Interviewer: The target is a DUF551 domain-containing protein from a marine sediment metagenome, with this sequence: MNECKWISADHLPPNVDYGWSDRVLICQFKPGDLHPMLLLASYNFPSGEWRSAMGIIENVTHWQPLPDYPREEGR

The starting binder is an antibody Fv, numbered sequentially along each chain: VH: EVQLVESGGGLVQPGGSLRLSCAASGFTFSISDMHWVRQAPGKGLEWVAYINVFVSVTSYADSVKGRFTISADTSKNTAYLQMNSLRAEDTAVYYCARQSIRGRPGGRGKMSDALAYWGQGTLVTVSS VL: DIQMTQSPSSLSASVGDRVTITCRASQSISNYLAWYQQKPGKAPKLLIYSASSLQSGVPSRFSGSRSGTDFTLTISSLQPEDFATYYCQQYYSMPWTFGQGTKVEIK

Predicted structure:
Amino acid sequence: MNECKWISADHLPPNVDYGWSDRVLICQFKPGDLHPMLLLASYNFPSGEWRSAMGIIENVTHWQPLPDYPREEGR
Amino acid sequence: EVQLVESGGGLVQPGGSLRLSCAASGFTFSISDMHWVRQAPGKGLEWVAYINVFVSVTSYADSVKGRFTISADTSKNTAYLQMNSLRAEDTAVYYCARQSIRGRPGGRGKMSDALAYWGQGTLVTVSS
Amino acid sequence: DIQMTQSPSSLSASVGDRVTITCRASQSISNYLAWYQQKPGKAPKLLIYSASSLQSGVPSRFSGSRSGTDFTLTISSLQPEDFATYYCQQYYSMPWTFGQGTKVEIK
Repeated sequence: MNECKWISADHLPPNVDYGWSDRVLICQFKPGDLHPMLLLASYNFPSGEWRSAMGIIENVTHWQPLPDYPREEGR
Repeated sequence: EVQLVESGGGLVQPGGSLRLSCAASGFTFSISDMHWVRQAPGKGLEWVAYINVFVSVTSYADSVKGRFTISADTSKNTAYLQMNSLRAEDTAVYYCARQSIRGRPGGRGKMSDALAYWGQGTLVTVSS
Repeated sequence: DIQMTQSPSSLSASVGDRVTITCRASQSISNYLAWYQQKPGKAPKLLIYSASSLQSGVPSRFSGSRSGTDFTLTISSLQPEDFATYYCQQYYSMPWTFGQGTKVEIK
């Protein structure tokens, strides 16, 4: 179970790189869908668009930060 | 340093099957956007398939839908292209490619970008 | 699907010439356009991304520009090593599509 909670897309991920958010996990849940579509995407603040490798993603409903990947060397 | 090494190409009869492998190193494979691009002898480049390794979302060119399956195994840092019901027109060099990740140091990357990293290609020949 | 129409199909030029290759998208693709160089027997090499940004390690004689849905790759002073085939490619949306290629031959 993911410990992070889904954040409504009414609240955008931080602008951390000259108008771009980091990549986050997004949820695309259209009316009538049985299951949401999950994608990795970044938000572009100048354009107001979510973009994945697949293209511009419409109807993003929720997002959450990517989990940290395991670190083999503790510090 | 990013490395992509394709393998599994060869000669196969029409209607046959073949599985290509793309061994990856030098980047975080588990969140990567991976592609297959092919080039028939003497012809141009044709995008074939895409996978995001983290969420297992895929996309395919119309010419291969229902016959080809892209997949990934994070334990082996390897992407695959399973090719079924092969036809003569599938004869091509098959390249594995990865979208570049651009963004601030220490971040998870921002938007994936153009195909900056390509393997050497592996030849698939479909002939009777 | 977005069609990428590339012209010319081939050209011959002398060392030192300015070479221009064009690519037209069938609809708006914003700046999500890449240019690749491919030499015989080799994998494609990324030259330009985001329509006009030069990839690391690519000589500055290569440049890209955009005007609406028209994109241009320019080689300001053709060198012998620039003999290759060049492809444009949209990565605005899937399916991703390439232009048919432009073969540049050195006289």

What is the site like?

Designer: The target's strands present a hydrophobic stretch, M37 to L40, along with R51. Its loops supply W20, A53, M54 and the charged D17, D22 and R23. All structures and binding outcomes here are computed predictions, untested by experiment. Each mutant is compared with the parent, the best design so far.

Interviewer: What does heavy-chain Y50L do?

Designer: The tyrosine rests against target A53 and M54, and replacing it is predicted to be tolerated. Leucine touches both too, so the ring seems dispensable. The parent stays.

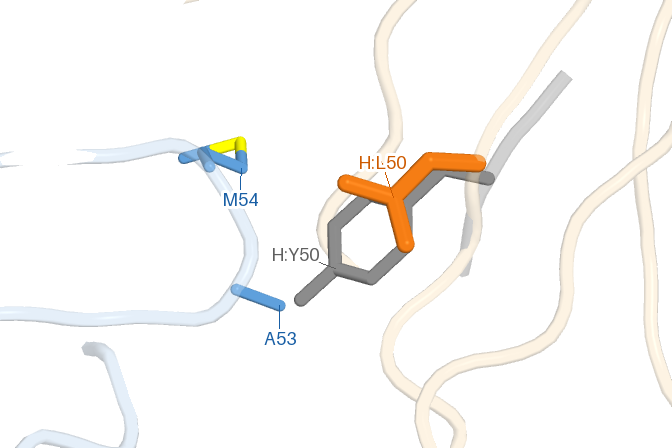
Heavy-chain Y50L beside target A53 and M54, with the old side chain gray, the new one orange and target residues blue. Throughout, dashed lines are the polar contacts of just the one model drawn; the description keeps to bonds found in a majority of the models.

Interviewer: And heavy-chain R104S+G107T?

Designer: The arginine touches target V16, forms a salt bridge with D22 and hydrogen-bonds to D17 through its own backbone; the glycine has no lasting contact. The modelled interface holds level, so neither mutation is kept. Serine bonds to target D17 and threonine reaches V16, perhaps offsetting the lost salt bridge.

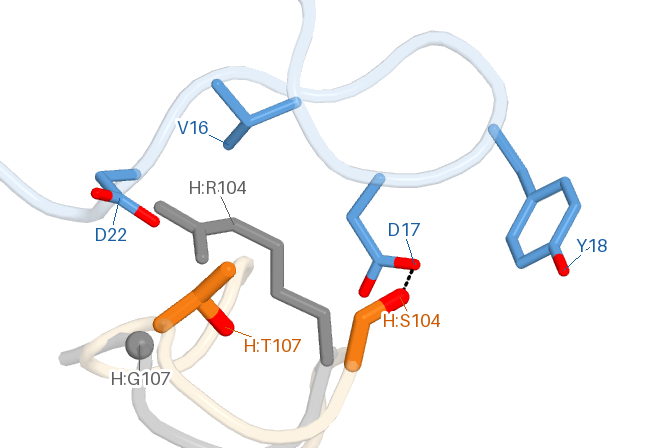
Heavy-chain R104S+G107T with target V16, D17, Y18 and D22.

Interviewer: What about light-chain Y32W+Y92L?

Designer: The first tyrosine lies against target R51; the second bonds to R51 through its backbone and touches target I56. Predicted binding is about the same, and the parent stays. Tryptophan adds target W20, while leucine loses I56 but keeps the backbone bond, which needs no particular side chain.

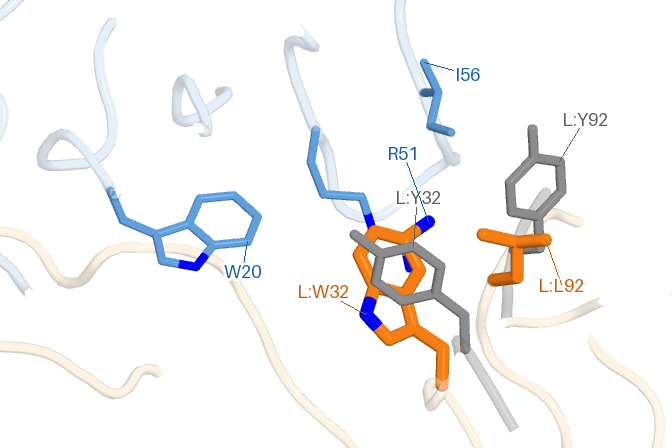
Light-chain Y32W+Y92L with target W20, R51 and I56.

Interviewer: How does heavy-chain Y50N+R108N fare?

Designer: The tyrosine covers target A53 and M54, while the arginine hydrogen-bonds to target R23 and P67 and pairs with D68. This mutant is far less likely to bind, by the model. It has no reliable placement, so neither mutation can be singled out.

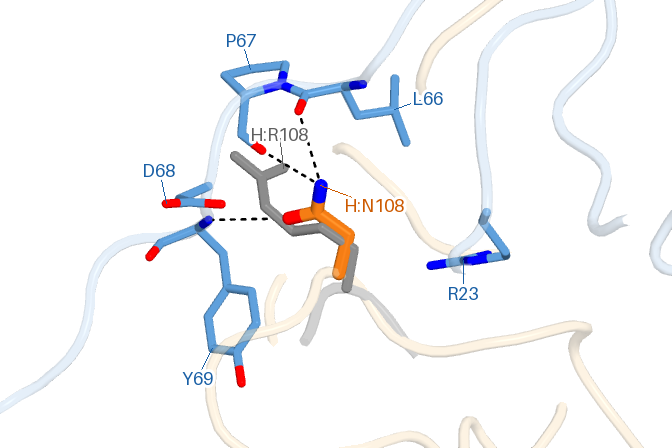
Heavy-chain R108N with target R23 and L66 to Y69.

Interviewer: What happens with heavy-chain Q99R?

Designer: The glutamine only grazes target A53, yet the mutation is predicted to be severely damaging. No dependable arrangement emerges. Possibly a long, positive side chain fits badly so near target R23.

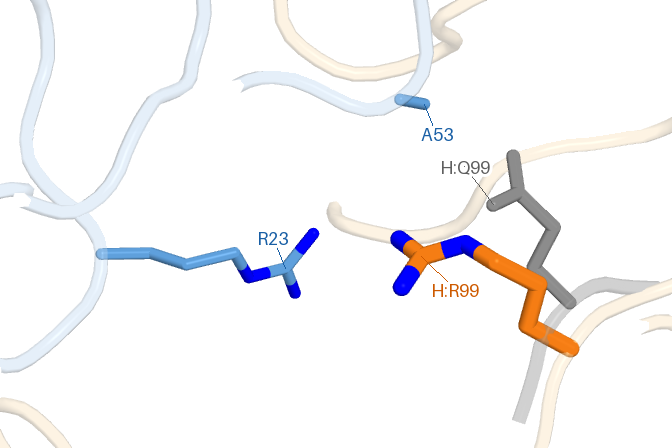
Heavy-chain Q99R laid onto the parent's pose, with target R23 and A53.

Interviewer: And heavy-chain V55T?

Designer: The valine contacts target L38. The modelled interface improves, and this mutant becomes the parent. Threonine meets target L38, L39 and L40. It keeps valine's branched shape while trading a methyl for a hydroxyl, and since no new hydrogen bond appears, the gain may come from a closer fit along the strand.

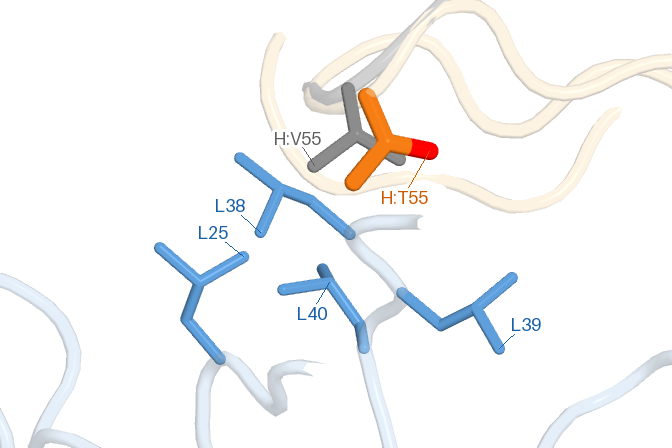
Heavy-chain V55T with target L25, L38, L39 and L40.

Interviewer: What does heavy-chain R104H do?

Designer: In this parent the arginine forms a salt bridge with target D22. The change is predicted to be tolerated, but is not carried forward. Histidine merely brushes target V16 and D22, again suggesting that the charge pair is expendable.

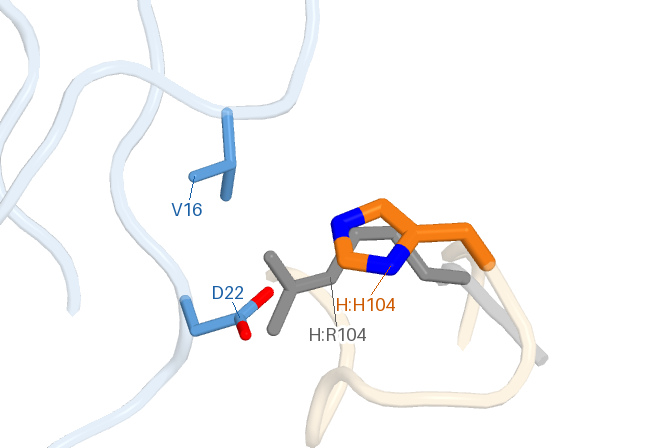
Heavy-chain R104H with target V16 and D22.

Interviewer: What about heavy-chain Y50N alone?

Designer: The tyrosine still sits on target A53 and M54. The mutant is a poorer predicted binder. Asparagine holds no stable contact, and heavy-chain V57 loses target M54 too. As leucine is tolerated here, the patch probably needs hydrophobic bulk that a short amide cannot supply.

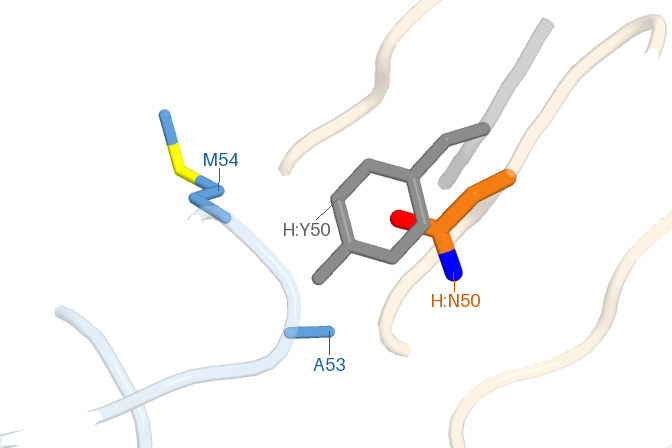
Heavy-chain Y50N with target A53 and M54.

Interviewer: And heavy-chain Y50E+V57I?

Designer: The tyrosine meets target A53 and M54, the valine target L39 and M54. The modelled interface deteriorates sharply, leaving no trustworthy pose. Burying glutamate's charge against a nonpolar patch is a plausible cause, though isoleucine's share cannot be separated.

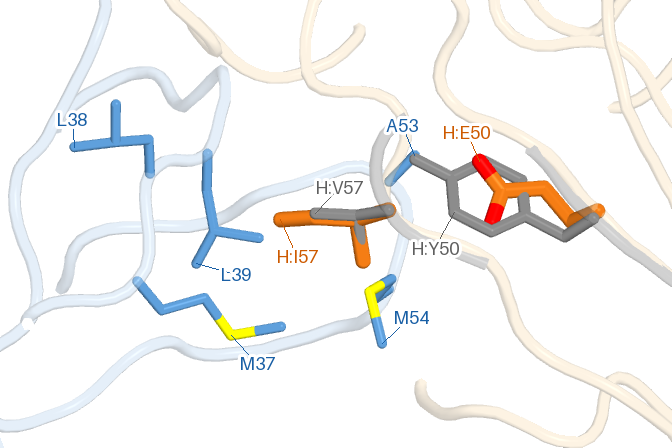
Heavy-chain Y50E+V57I laid onto the parent's pose, with target M37 to L39, A53 and M54.

Interviewer: How does heavy-chain R108G fare?

Designer: Here the arginine leans on target L66 and bonds to the backbone of P67. The mutant is predicted to bind more weakly. Glycine makes no lasting contact and the pose shifts: heavy-chain Q99 gains target A53, but heavy-chain K110 and M111 lose packing against target W20 and R51 respectively. Glycine's flexibility may unsettle this loop, CDR-H3.

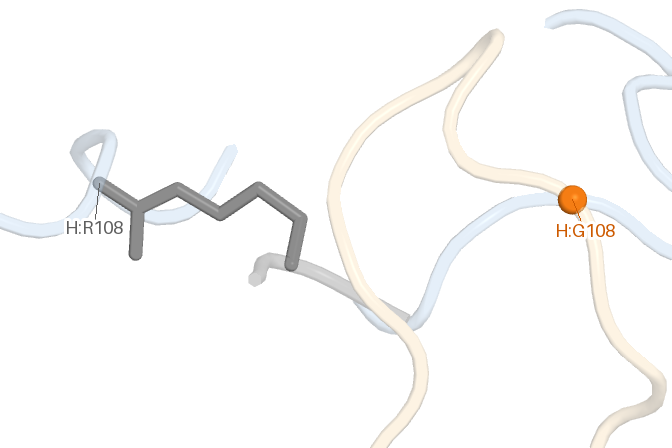
Heavy-chain R108G, with the parent laid onto the new pose and no target residue near enough to draw.

Interviewer: What happens with heavy-chain V57F?

Designer: The valine touches target L39 and M54, and the mutation is predicted to be damaging. Phenylalanine keeps L39 but exchanges M54 for target M37. Heavy-chain Q99 and R104 gain hydrogen bonds elsewhere, apparently too little to make up for what may be an oversized ring.

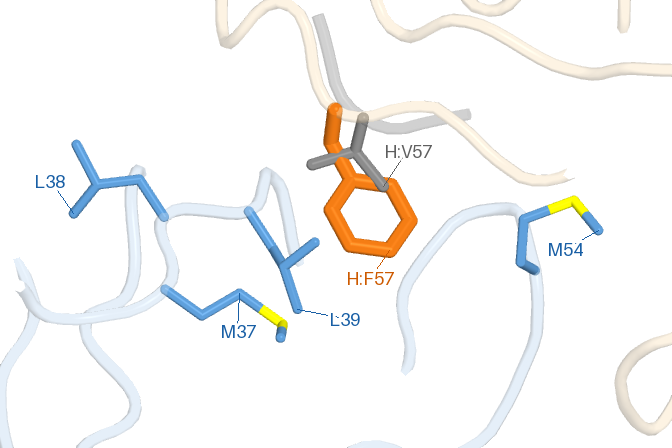
Heavy-chain V57F with target M37, L38, L39 and M54.

Interviewer: And heavy-chain V57Y?

Designer: It replaces the same valine on target L39 and M54, and the modelled interface deteriorates. Tyrosine retains both and adds target M37, so lost contacts do not explain it. The two aromatic results suggest that this position prefers something compact.

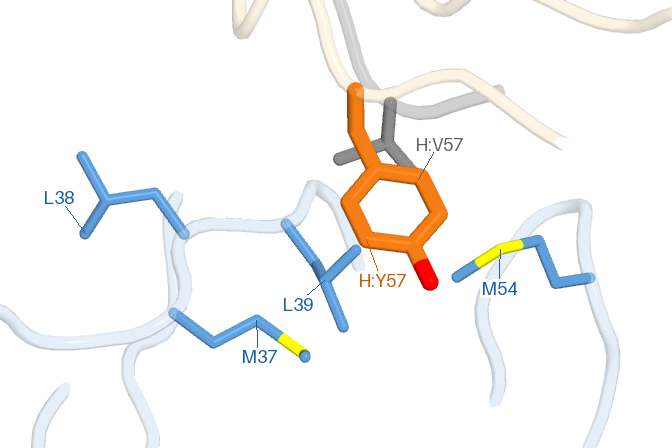
Heavy-chain V57Y with target M37, L38, L39 and M54.

Interviewer: What does light-chain Y32V do?

Designer: The tyrosine lies against target R51. The mutant is a much poorer predicted binder, with no credible placement. Tryptophan is tolerated here as part of a pair, so the target's arginine may need a broad aromatic face for its flat, charged group.

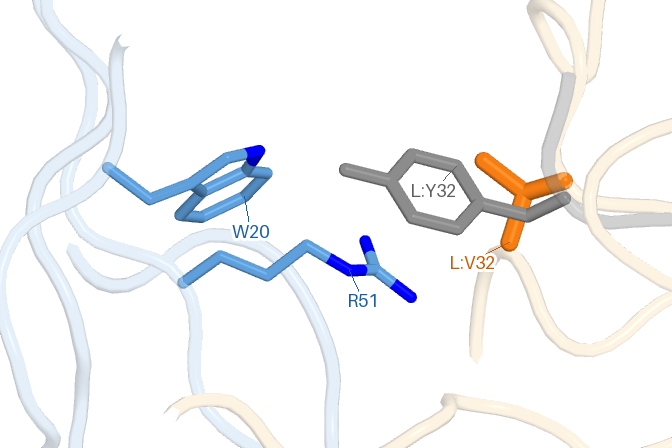
Light-chain Y32V laid onto the parent's pose, with target W20 and R51.

Interviewer: What about heavy-chain I31K?

Designer: The isoleucine bonds to target R23 through its backbone. By the model, this mutant is less likely to bind. Lysine preserves that bond and adds one to the backbone of target P67, with further gains elsewhere, so the contacts leave the result unexplained.

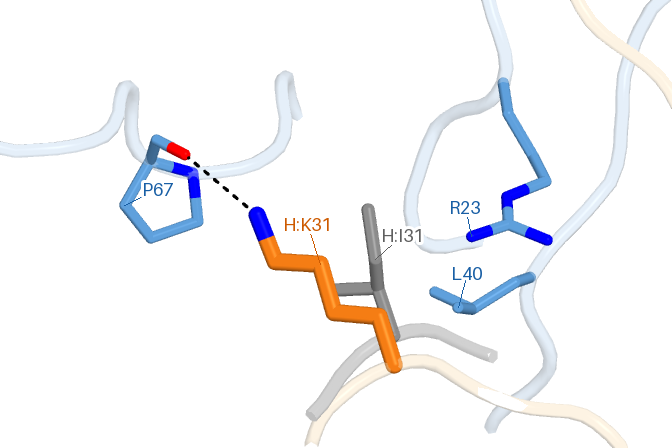
Heavy-chain I31K with target R23, L40 and P67.

Interviewer: How does heavy-chain N52Q+R104H fare?

Designer: The asparagine touches target L40, and the arginine pairs with target D22. This mutant is predicted to bind more tightly and becomes the parent. Glutamine contacts target L39 and L40 and bonds to the L40 backbone, while histidine hydrogen-bonds to D22. Nearby packing rearranges, with light-chain M94 gaining target A53 and heavy-chain T55 losing L40. Histidine alone is neutral in the same parent, so glutamine's extra reach probably drives the gain, though the two may cooperate.

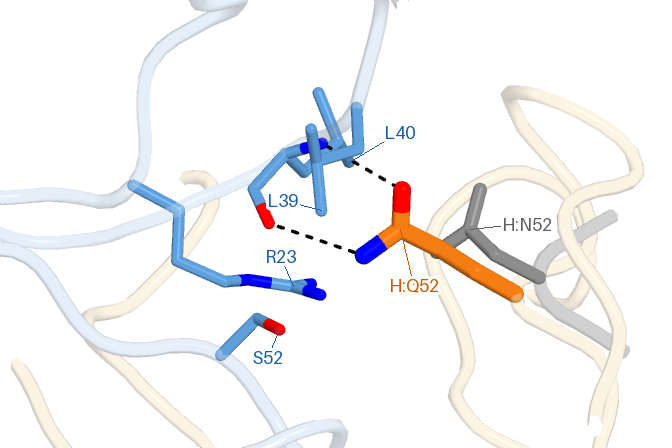
Heavy-chain N52Q with target R23, L39, L40 and S52.

Interviewer: And heavy-chain G109R?

Designer: The glycine shares a backbone-to-backbone hydrogen bond with target R23. The modelled interface is essentially unchanged, and the parent stays. Arginine keeps that bond and adds nothing, suggesting that the main chain does the work.

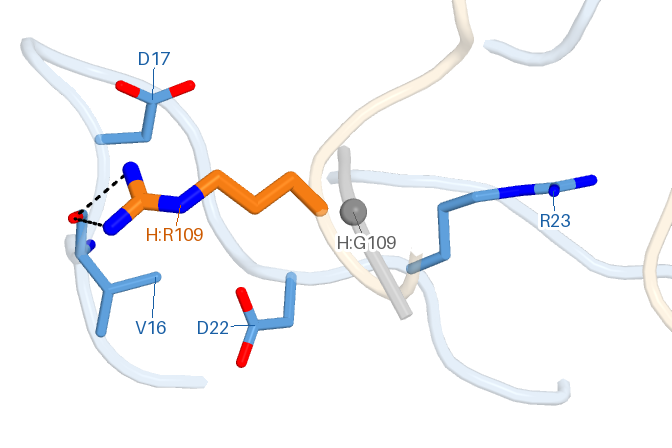
Heavy-chain G109R with target V16, D17, D22 and R23.

Interviewer: What happens with light-chain W96Y?

Designer: The tryptophan presses on target A53 and bonds to its backbone. The mutation is predicted to be advantageous and joins the parent. Tyrosine keeps the bond without the packing, and heavy-chain V57 replaces heavy-chain S59 against target M54. The smaller ring may let neighboring loops settle better, though the contacts give no firm explanation.

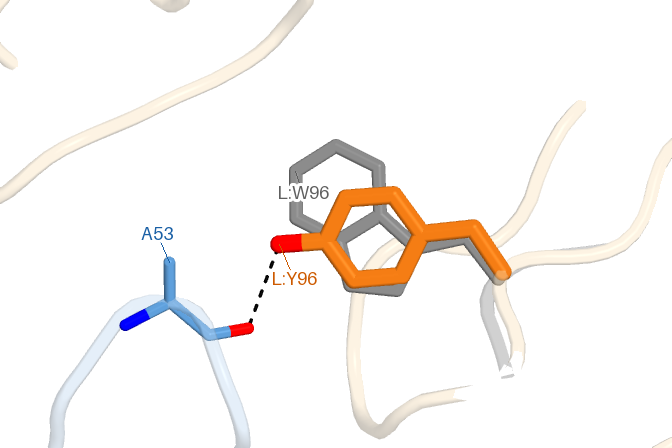
Light-chain W96Y with target A53.

Interviewer: What about heavy-chain Q52N+R108Y?

Designer: The glutamine holds target L39 and L40, while the arginine has no persistent contact in this parent. The mutant is predicted to bind more weakly. Asparagine still touches L40 but loses L39 and the backbone bond, and tyrosine only skims target D22 and Y69. That fits a need for glutamine's length, although either mutation could contribute.

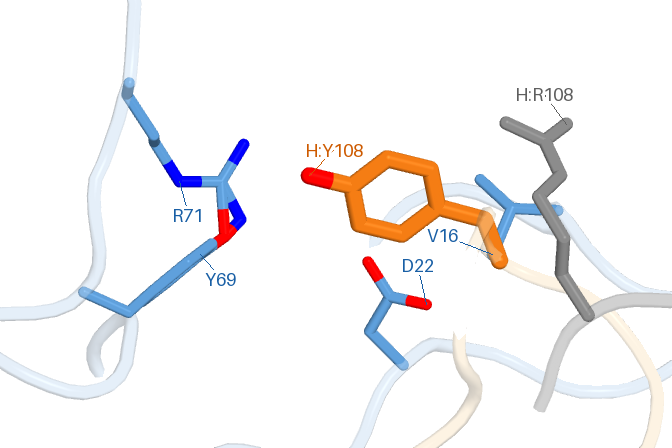
Heavy-chain R108Y, with the parent laid onto the new pose, beside target V16, D22, Y69 and R71.

Interviewer: Which design comes out best overall?

Designer: The one carrying heavy-chain N52Q+V55T+R104H and light-chain W96Y. It is a far better predicted binder than the start, though confidence in its modelled interface is moderate. Its sequence is: VH: EVQLVESGGGLVQPGGSLRLSCAASGFTFSISDMHWVRQAPGKGLEWVAYIQVFTSVTSYADSVKGRFTISADTSKNTAYLQMNSLRAEDTAVYYCARQSIRGHPGGRGKMSDALAYWGQGTLVTVSS VL: DIQMTQSPSSLSASVGDRVTITCRASQSISNYLAWYQQKPGKAPKLLIYSASSLQSGVPSRFSGSRSGTDFTLTISSLQPEDFATYYCQQYYSMPYTFGQGTKVEIK

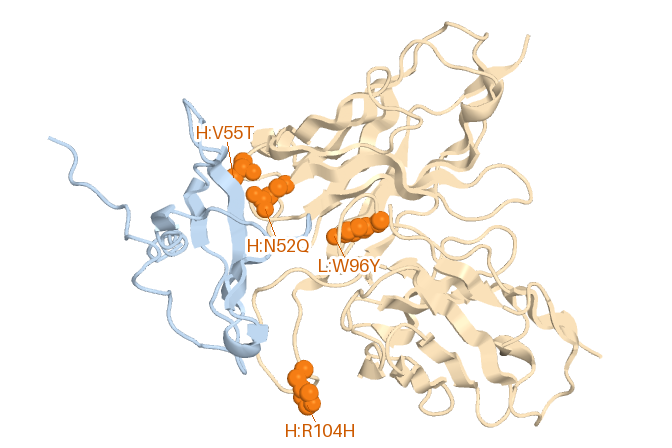
The whole final complex, with the target pale blue, the binder pale orange and side chains that differ from the start as orange spheres.

Interviewer: So what does this target want from a binder?

Designer: The predictions favor a close fit along target L38 to L40: glutamine at heavy-chain 52 to reach the backbone and threonine at heavy-chain 55, beside the unvaried heavy-chain F54. Around target A53 and M54, they favor a sizeable hydrophobic residue at heavy-chain 50, compact valine at heavy-chain 57 and a hydrogen-bonding tyrosine at light-chain 96, with light-chain M94 adding packing.

The target's arginines also have partners in the model. R51 meets an aromatic ring at light-chain 32 and the backbone of light-chain 92, while R23 meets the acidic heavy-chain D33 and the backbone of heavy-chain I31. Heavy-chain 104 and 109 look more permissive.

The predictions argue against short polar residues, and possibly acidic ones, at heavy-chain 50, aromatics at heavy-chain 57, lysine at heavy-chain 31, arginine at heavy-chain 99, glycine at heavy-chain 108 and valine at light-chain 32. Overall, they favor modest adjustments of length and shape over simply adding contacts.